The target was a TnsA endonuclease N-terminal domain-containing protein.

Target sequence: MRARRFRTQQDIERYVAQGYGHGVGAGYKPWLRVQDVPSRGRSRKVHGLKTGRIHHVLSDLEYRYLAALEFSERVVDIREQFPLLPVASVQDIARRRGIRYPLYAGTTVPFVMTTDFVVTVKSDDGSVREFARTVNLMIWWFTGRAWARGAGFTRLNRSRALISSAC

Starting minibinder: EEEDEEKFVMVNILVVVDSDGDVEPFVDREDDEDNPEVDKYIKFIAEAIILQLSGGKGVEIDDDDDDFPLVSFEEVDKLTLKIISQ

Backbone model:
């Protein structure tokens, strides 16, 4: 598997410095690309007419949502695979809620979570709104003796190994 | 001994930021059962998304269930379609 690996915090910082997760419109670079994830689902690269760039969708459901967004006259930008950064701030939220924050497997590097779409819409009065859509997020946990192993979350299309913590 | 069991639920999340900067999360899950662990993860993820969309201001979602809008899967999709059709 040729999935992108982050073995140190510096690896994440270099990825950010390359512009991933940043930009708007044609300049936006998604955090996850089709080539960066295991192909358990139906991943696609799709040319976006609204944005003038290739969109990376990682499931049939994401593809259907992208199609709906492309047909809307109100949608002015679509940023898929959008990272929740800075990771430290997300870790603070997890800590407050008593959640063990997931690490990249075999490392101490905090996992960078994503939302599937951040969409910019314009209303008739010219006002602008944004929304985020996360589709088919799986939340899992163990019962019985396995309870001590913790709990987690993943995308339908990804291995649970990406979410295992050091617990 | 209690049976070891992996459990899961599928969740759909919509977070909307209006022109005033007010943020509203909408969450659907397939499982209607009360589960404090699931609620904890849902609120965590929603707060993380809100933090990102609010430019770092964030919002703490109360532990009280009354303020957290749980809607059906179809309702999350209908809300999304309404937003992009207006």
């Amino acid at each position: 598997m040729r999935a992108r690996r982050f073995r140190t915090q510096q690896d994440i910082e270099r990825y950010v410095a390359q512009g991933y997760g940043h930009g708007v419109g044609a300049g936006y670079k998604p955090w996850l690309r089709v080539q960066d994830v295991p192909s358990r689902g139906r991943s696609r690269k799709v040319h976006g007419l609204k944005t003038g760039r290739i969109h990376h969708v990682l499931s049939d459901l994401e593809y259907r949502y992208l199609a709906a967004l492309e047909f809307s006259e109100r949608v002015v930008d679509i940023r898929e695979q959008f990272p929740l950064l800075p990771v430290a701030s997300v870790q603070d939220i997890a800590r407050r809620r008593g959640i063990r924050y997931p690490l990249y497997a075999g490392t101490t590097v905090p996992f960078v979570m994503t939302t599937d779409f951040v969409v910019t819409v314009k209303s008739d009065d010219g006002s602008v709104r944004e929304f985020a859509r996360t589709v088919n997020l799986m939340i899992w946990w163990f019962t019985g003796r396995a309870w001590a192993r913790g709990a987690g979350f993943t995308r339908l299309n990804r291995s649970r190994a990406l979410i295992s913590s050091a617990c | 001994e209690e049976e070891d069991e992996e459990k899961f639920v599928m969740v759909n999340i919509l977070v909307v930021v209006d022109s005033d900067g007010d943020v509203e999360p909408f969450v659907d899950r397939e499982d209607d059962e009360d589960n404090p662990e699931v609620d904890k993860y849902i609120k965590f993820i929603a707060e993380a998304i809100i933090l990102q969309l609010s430019g770092g201001k964030g919002v703490e979602i109360d532990d009280d269930d009354d303020d957290f809008p749980l809607v059906s899967f179809e309702e999350v999709d209908k809300l999304t379609l309404k937003i992009i059709s207006q």

Every structure and every effect on binding described here was computed, not measured.

The first mutant combined E5K, Y41Q and Q86N, and its predicted binding was stronger than the starting design's. In the binder's first helix, Y41 had rested against target I99, I139 and A151 through F153, hydrogen-bonding to the A151 backbone. The slimmer glutamine kept I139, met target W147 and bonded to the target backbone at A146 instead. Strand residue 5 lost its backbone bond to target T143, and terminal residue 86 lost its bonds to target R74 and R129. These exchanges did not clearly explain the gain, but all three mutations were carried forward in the current lead.

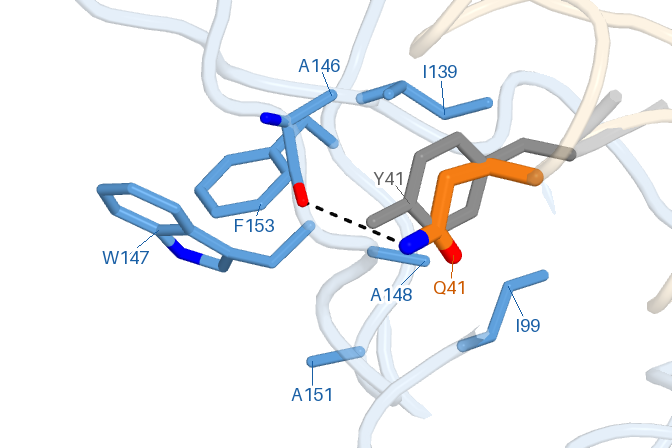
Y41Q, with the old side chain in gray, the new one in orange, and target residues including I139, A146 and W147 in blue. In every panel, a dashed line is a polar contact in that particular model; some don't hold up in repeat predictions, and the text doesn't count them.

With E3D, N12S and K40R, predicted binding was essentially unchanged. On the binder's strand, the shorter S12 still hydrogen-bonded to target R133 but no longer reached N136. Helix residue R40 gained a bond to the backbone of target R97, while the binder's loop lost its links to target R96 and R97. Gains and losses may have cancelled, and the current lead was retained.

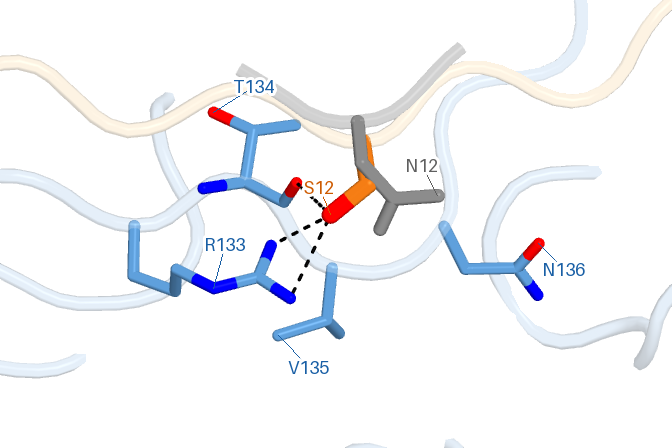
N12S beside target R133 through N136.

Predicted binding became much weaker with E6F, N35I and K43V. Strand residue E6 had lain against target W140, whereas phenylalanine only grazed F142, and the neighboring binder K7 lost its backbone pairing with target W141. Loop residue I35 made no lasting contact. Helix residue V43 settled against target R97, but the loosened strand probably mattered more.

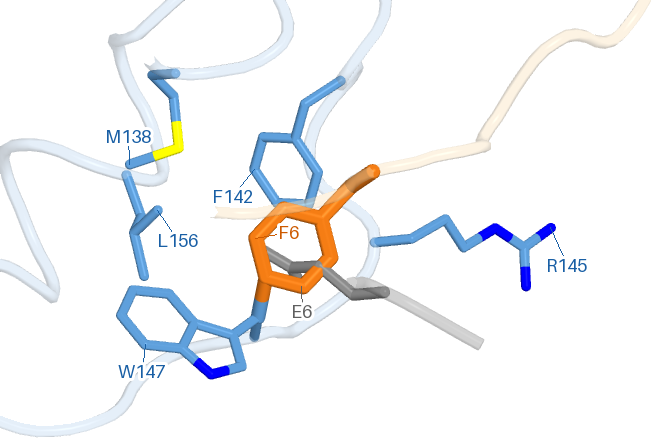
E6F near target M138, F142 and W147, with the old binder superimposed on the new pose.

A48S, D77T and L81E gave weaker predicted binding. In the second helix, neutral threonine could not replace the salt bridge from D77 to target R133, and position 81 stayed off the interface. In the first helix, S48 still touched target V90, but may have paid a price for bringing a hydroxyl to a nonpolar surface.

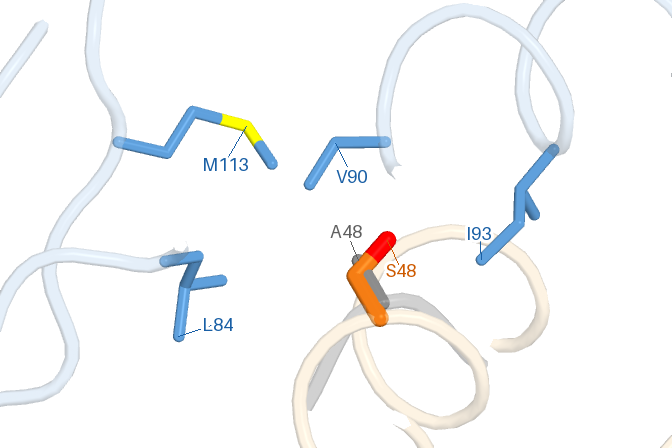
A48S among target L84, V90, I93 and M113.

The mutant bearing V9A, E37D and L51Y was predicted to bind more strongly. In the first helix, Y51 preserved leucine's contacts with target S89 and I93 and added a hydrogen bond to S89, plausibly suiting a patch that was part polar and part hydrophobic. Strand residue A9 kept its backbone pairing with target I139, while helix residue D37 gave up contact with target G144. Elsewhere, binder K5 paired with target T143, and binder Q41 lost its bond to target A146. No single mutation could be credited, and all three entered the current lead.

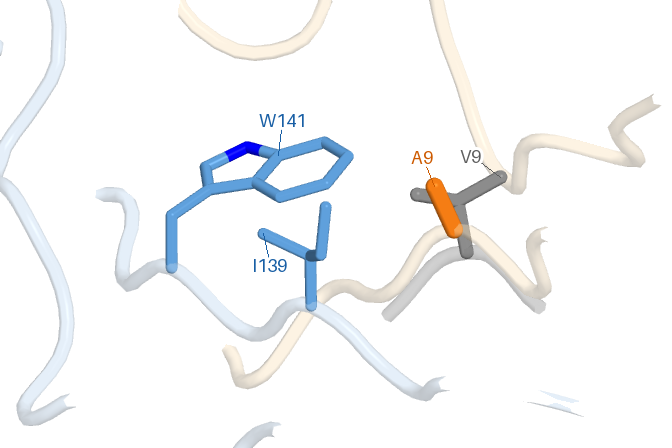
V9A next to target I139 and W141.

Adding E2Q, E33V and N86T made predicted binding far weaker. In the current lead, the binder's terminal N86 lay against target S72 and E73 and bonded to the E73 backbone; T86 instead used its own backbone to bond to target R74. Loop residue V33 gained contact with target W141, and Q2 lost only faint contacts. These modest changes left the size of the decline unexplained.

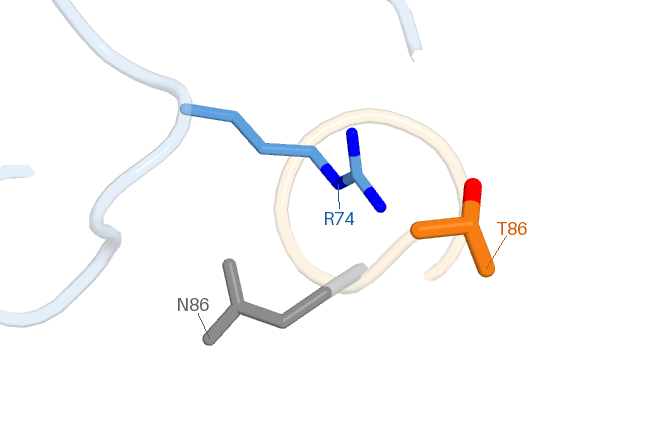
N86T and target R74, with the old binder overlaid on the new pose.

For E3I, D4Q and A48L, predicted binding was weaker. Binder loop positions 3 and 4 only skimmed the target before and after. L48 made fuller contact than alanine with target L84, V90 and I93, but binder F44, one helical turn away, lost contact with V90. The larger side chain may have crowded a helix that already fitted closely.

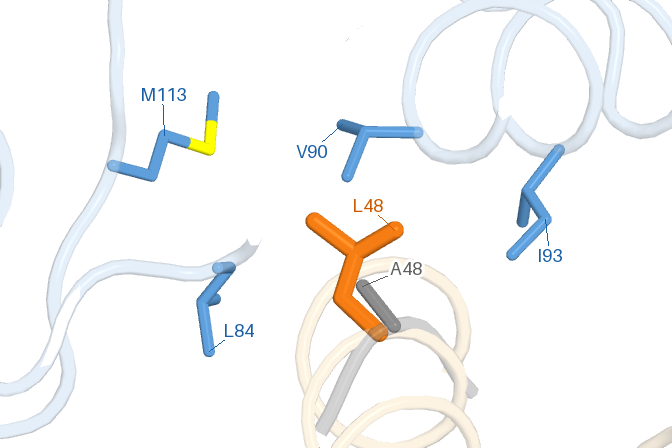
A48L with target L84, V90, I93 and M113.

The combination of I13L, E33I and F73L weakened predicted binding sharply. Strand residue L13 kept isoleucine's contacts with target T134, and loop residue I33 met target W141. In the second helix, F73 had made no persistent target contact, and L73 merely brushed target R133, which lost its hydrogen bond to binder T80. Altered packing within the binder was possible, but the contacts gave no clear cause.

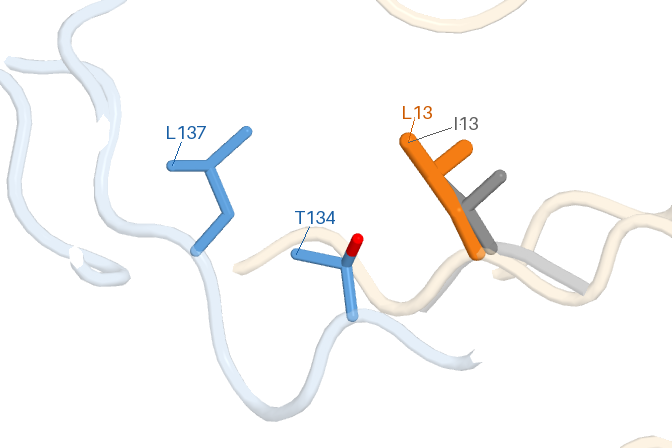
I13L alongside target T134 and L137.

The loop mutations E60M, D62Q and D63E led to weaker predicted binding. Binder D63 had formed a salt bridge with target R97, which the longer glutamate failed to keep despite having the same charge. Neither M60 nor Q62 held on to the target. The placement of the carboxylate, or the shape of the loop, therefore seemed to matter.

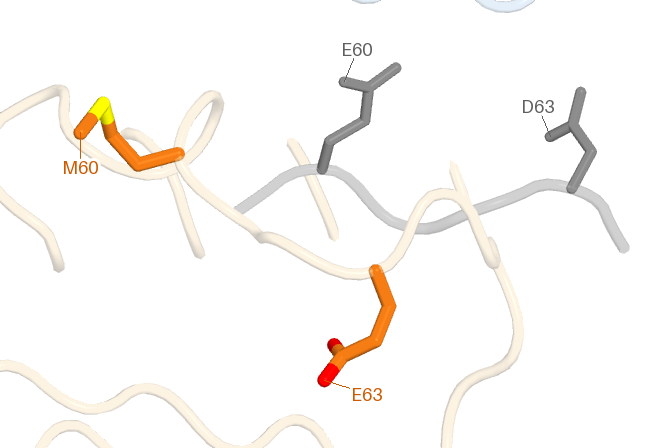
D63E and E60M, with the old binder superimposed on the new pose and no target residue near enough to draw.

A9D, V17I and L53I together produced much weaker predicted binding. The binder shifted, and its strand lost backbone pairing with target I139, W141 and T143. D9 placed a charge near hydrophobic target L137, M138 and I139, a plausible reason for the unzipping. Farther along the strand, I17 stayed paired with target E130, while helix residue I53 traded target F131 for V118.

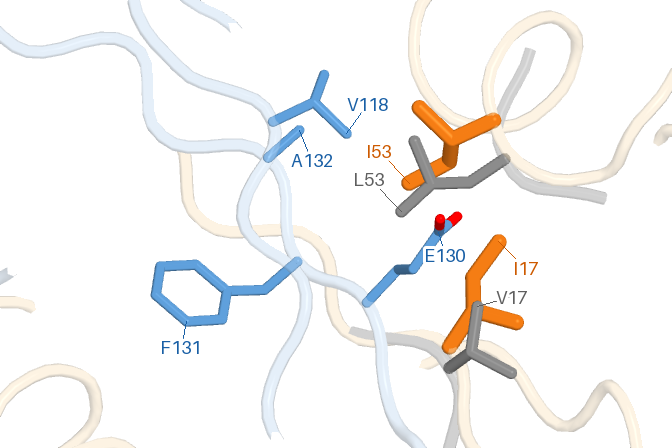
L53I and V17I with target V118, E130, F131 and A132.

Predicted binding was also far weaker with K5L, A9S and Y51W. The binder's W51 spread over target P86, S89 and I93 but lacked tyrosine's hydrogen bond to S89, so the larger ring may have been a poorer match. On the strand, L5 lost the backbone pairing with target T143, although S9 remained paired with target I139.

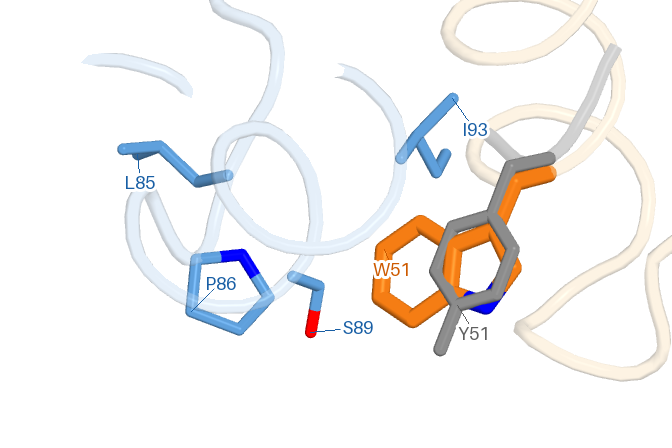
Y51W beside target L85, P86, S89 and I93.

The strand mutations A9E, V11K and I13S left predicted binding much weaker. The original residues had paired through their backbones with target I139, L137 and T134, respectively. The mutant could not be placed reliably on the target, so its contacts were unknown. Replacing alternating nonpolar residues with charged or polar ones probably spoiled one hydrophobic face of the strand.

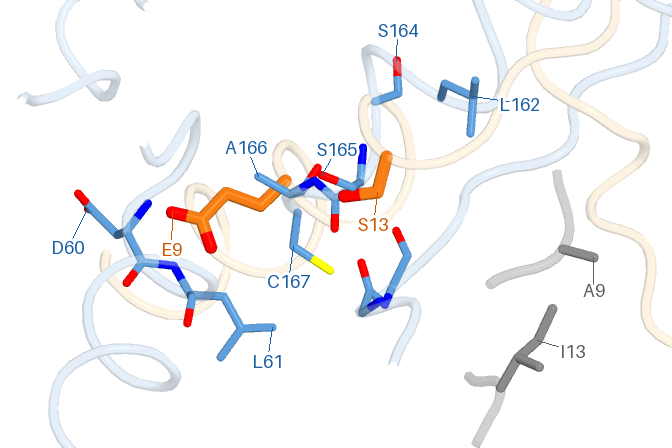
I13S and A9E, with the mutant overlaid on the earlier pose, near target residues including D60, L61, V135 and N136.

With K5Y, K7I and V11M, modelled binding again weakened greatly. All three strand positions lost their backbone pairing, with target T143, W141 and L137 respectively, and the binder moved. M11 did lie against target L137 and I139, but added hydrophobic contact apparently could not substitute for an aligned strand.

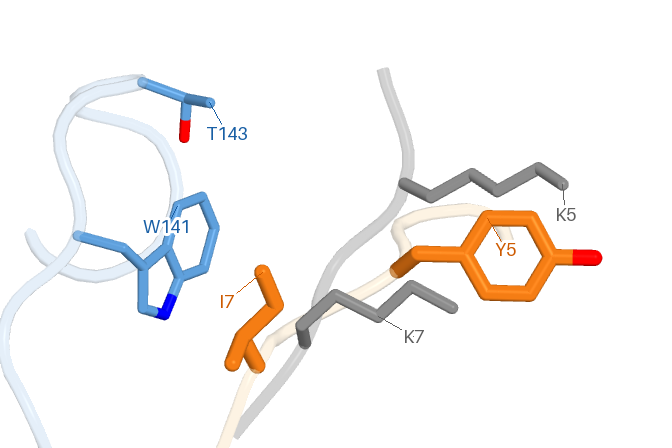
K7I and K5Y near target W141 and T143.

The mutant carrying L14F, K43M and D77P was predicted to bind far more weakly. Strand residue L14 had contacted target F131 and R133, whereas the bulkier F14 scarcely reached F131. Binder P77 lost the salt bridge to R133 and, in a shifted pose, met target Y65, A68, L69 and S72. Proline, which lacks a backbone NH, may also have distorted the second helix. Binder position 43 remained peripheral.

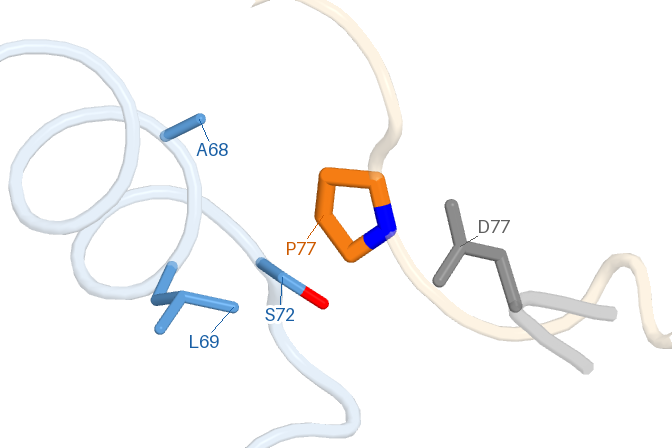
D77P with target A68, L69 and S72, the old binder superimposed on the new pose.

A9G, V16N and A48E resulted in much weaker predicted binding, and no dependable bound arrangement emerged. In the current lead, A9 had paired with target I139, V16 had rested on target F131, and A48 had sat close to target L84, V90 and I93. Glycine may have loosened the strand, while asparagine and glutamate presumably suited their hydrophobic surroundings poorly.

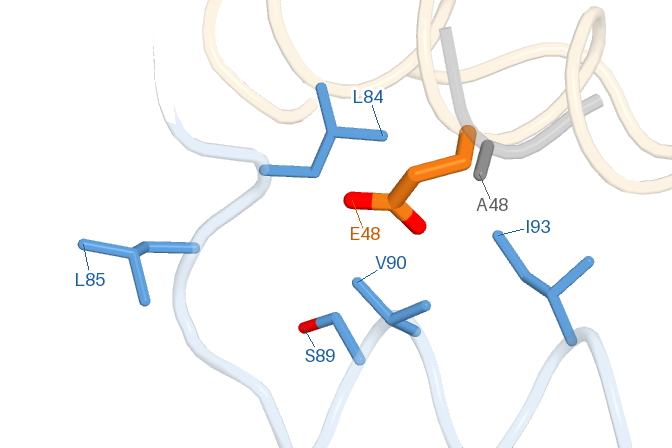
A48E with target L84, L85, S89, V90 and I93.

Introducing E6Q, F8Y and I83V made predicted binding far weaker. On the strand, Q6 stayed against target W140 and F142 but lost the hydrogen bond to W140, and Y8 kept contact with target M138 and W140. In the second helix, V83 still met target V121 and F131. Such similar contacts did not account for so large a loss.

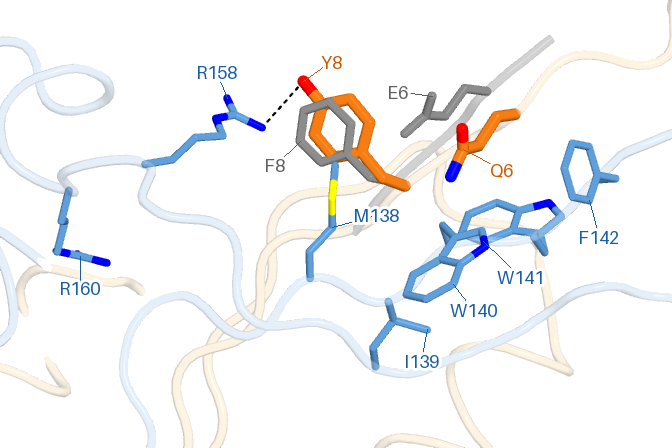
F8Y and E6Q near target residues including M138, W140 and F142.

The best design overall carried E5K, V9A, E37D, Y41Q, L51Y and Q86N. Its predicted binding was stronger than the starting design's, and its interface was modelled with confidence.

Final sequence: EEEDKEKFAMVNILVVVDSDGDVEPFVDREDDEDNPDVDKQIKFIAEAIIYQLSGGKGVEIDDDDDDFPLVSFEEVDKLTLKIISN

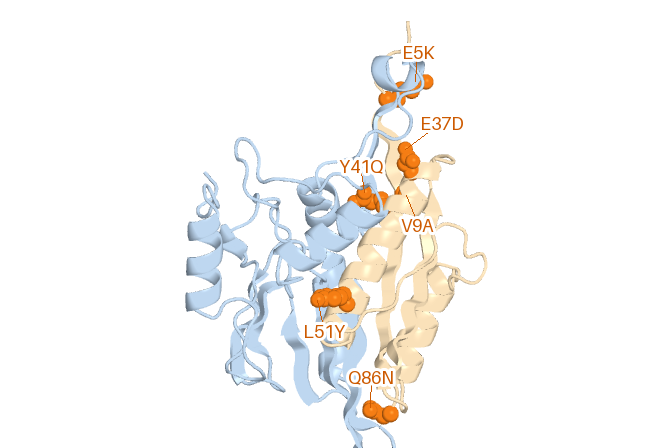
The final complex, with the target in pale blue, the binder in pale orange and the side chains that differ from the start as orange spheres.

Because mutations were always tested in groups, preferences at single positions remained inferences. Above all, the predictions favored a binder strand, residues 5 to 17, paired backbone to backbone with the target from T143 to E130. It fared best with small, nonpolar A9, aliphatic residues at 11, 13, 14 and 16, and K5, E6, K7 and F8 alongside target M138 through T143.

In the first helix, the predictions favored aromatic F44 against the hydrophobic patch around target V90 and I93, a small alanine at 48, and a tyrosine at 51 able to hydrogen-bond to target S89. Acidic binder residues met the target's arginines: E47 with R96 and R97, D63 with R97, and D77 with R133. Nonpolar binder L53, I83 and I84 covered target F131. Predicted binding suffered in mutants that put charge on the strand's hydrophobic face, unpaired its N-terminal end, made position 48 larger or polar, or gave up the salt bridges from 63 and 77.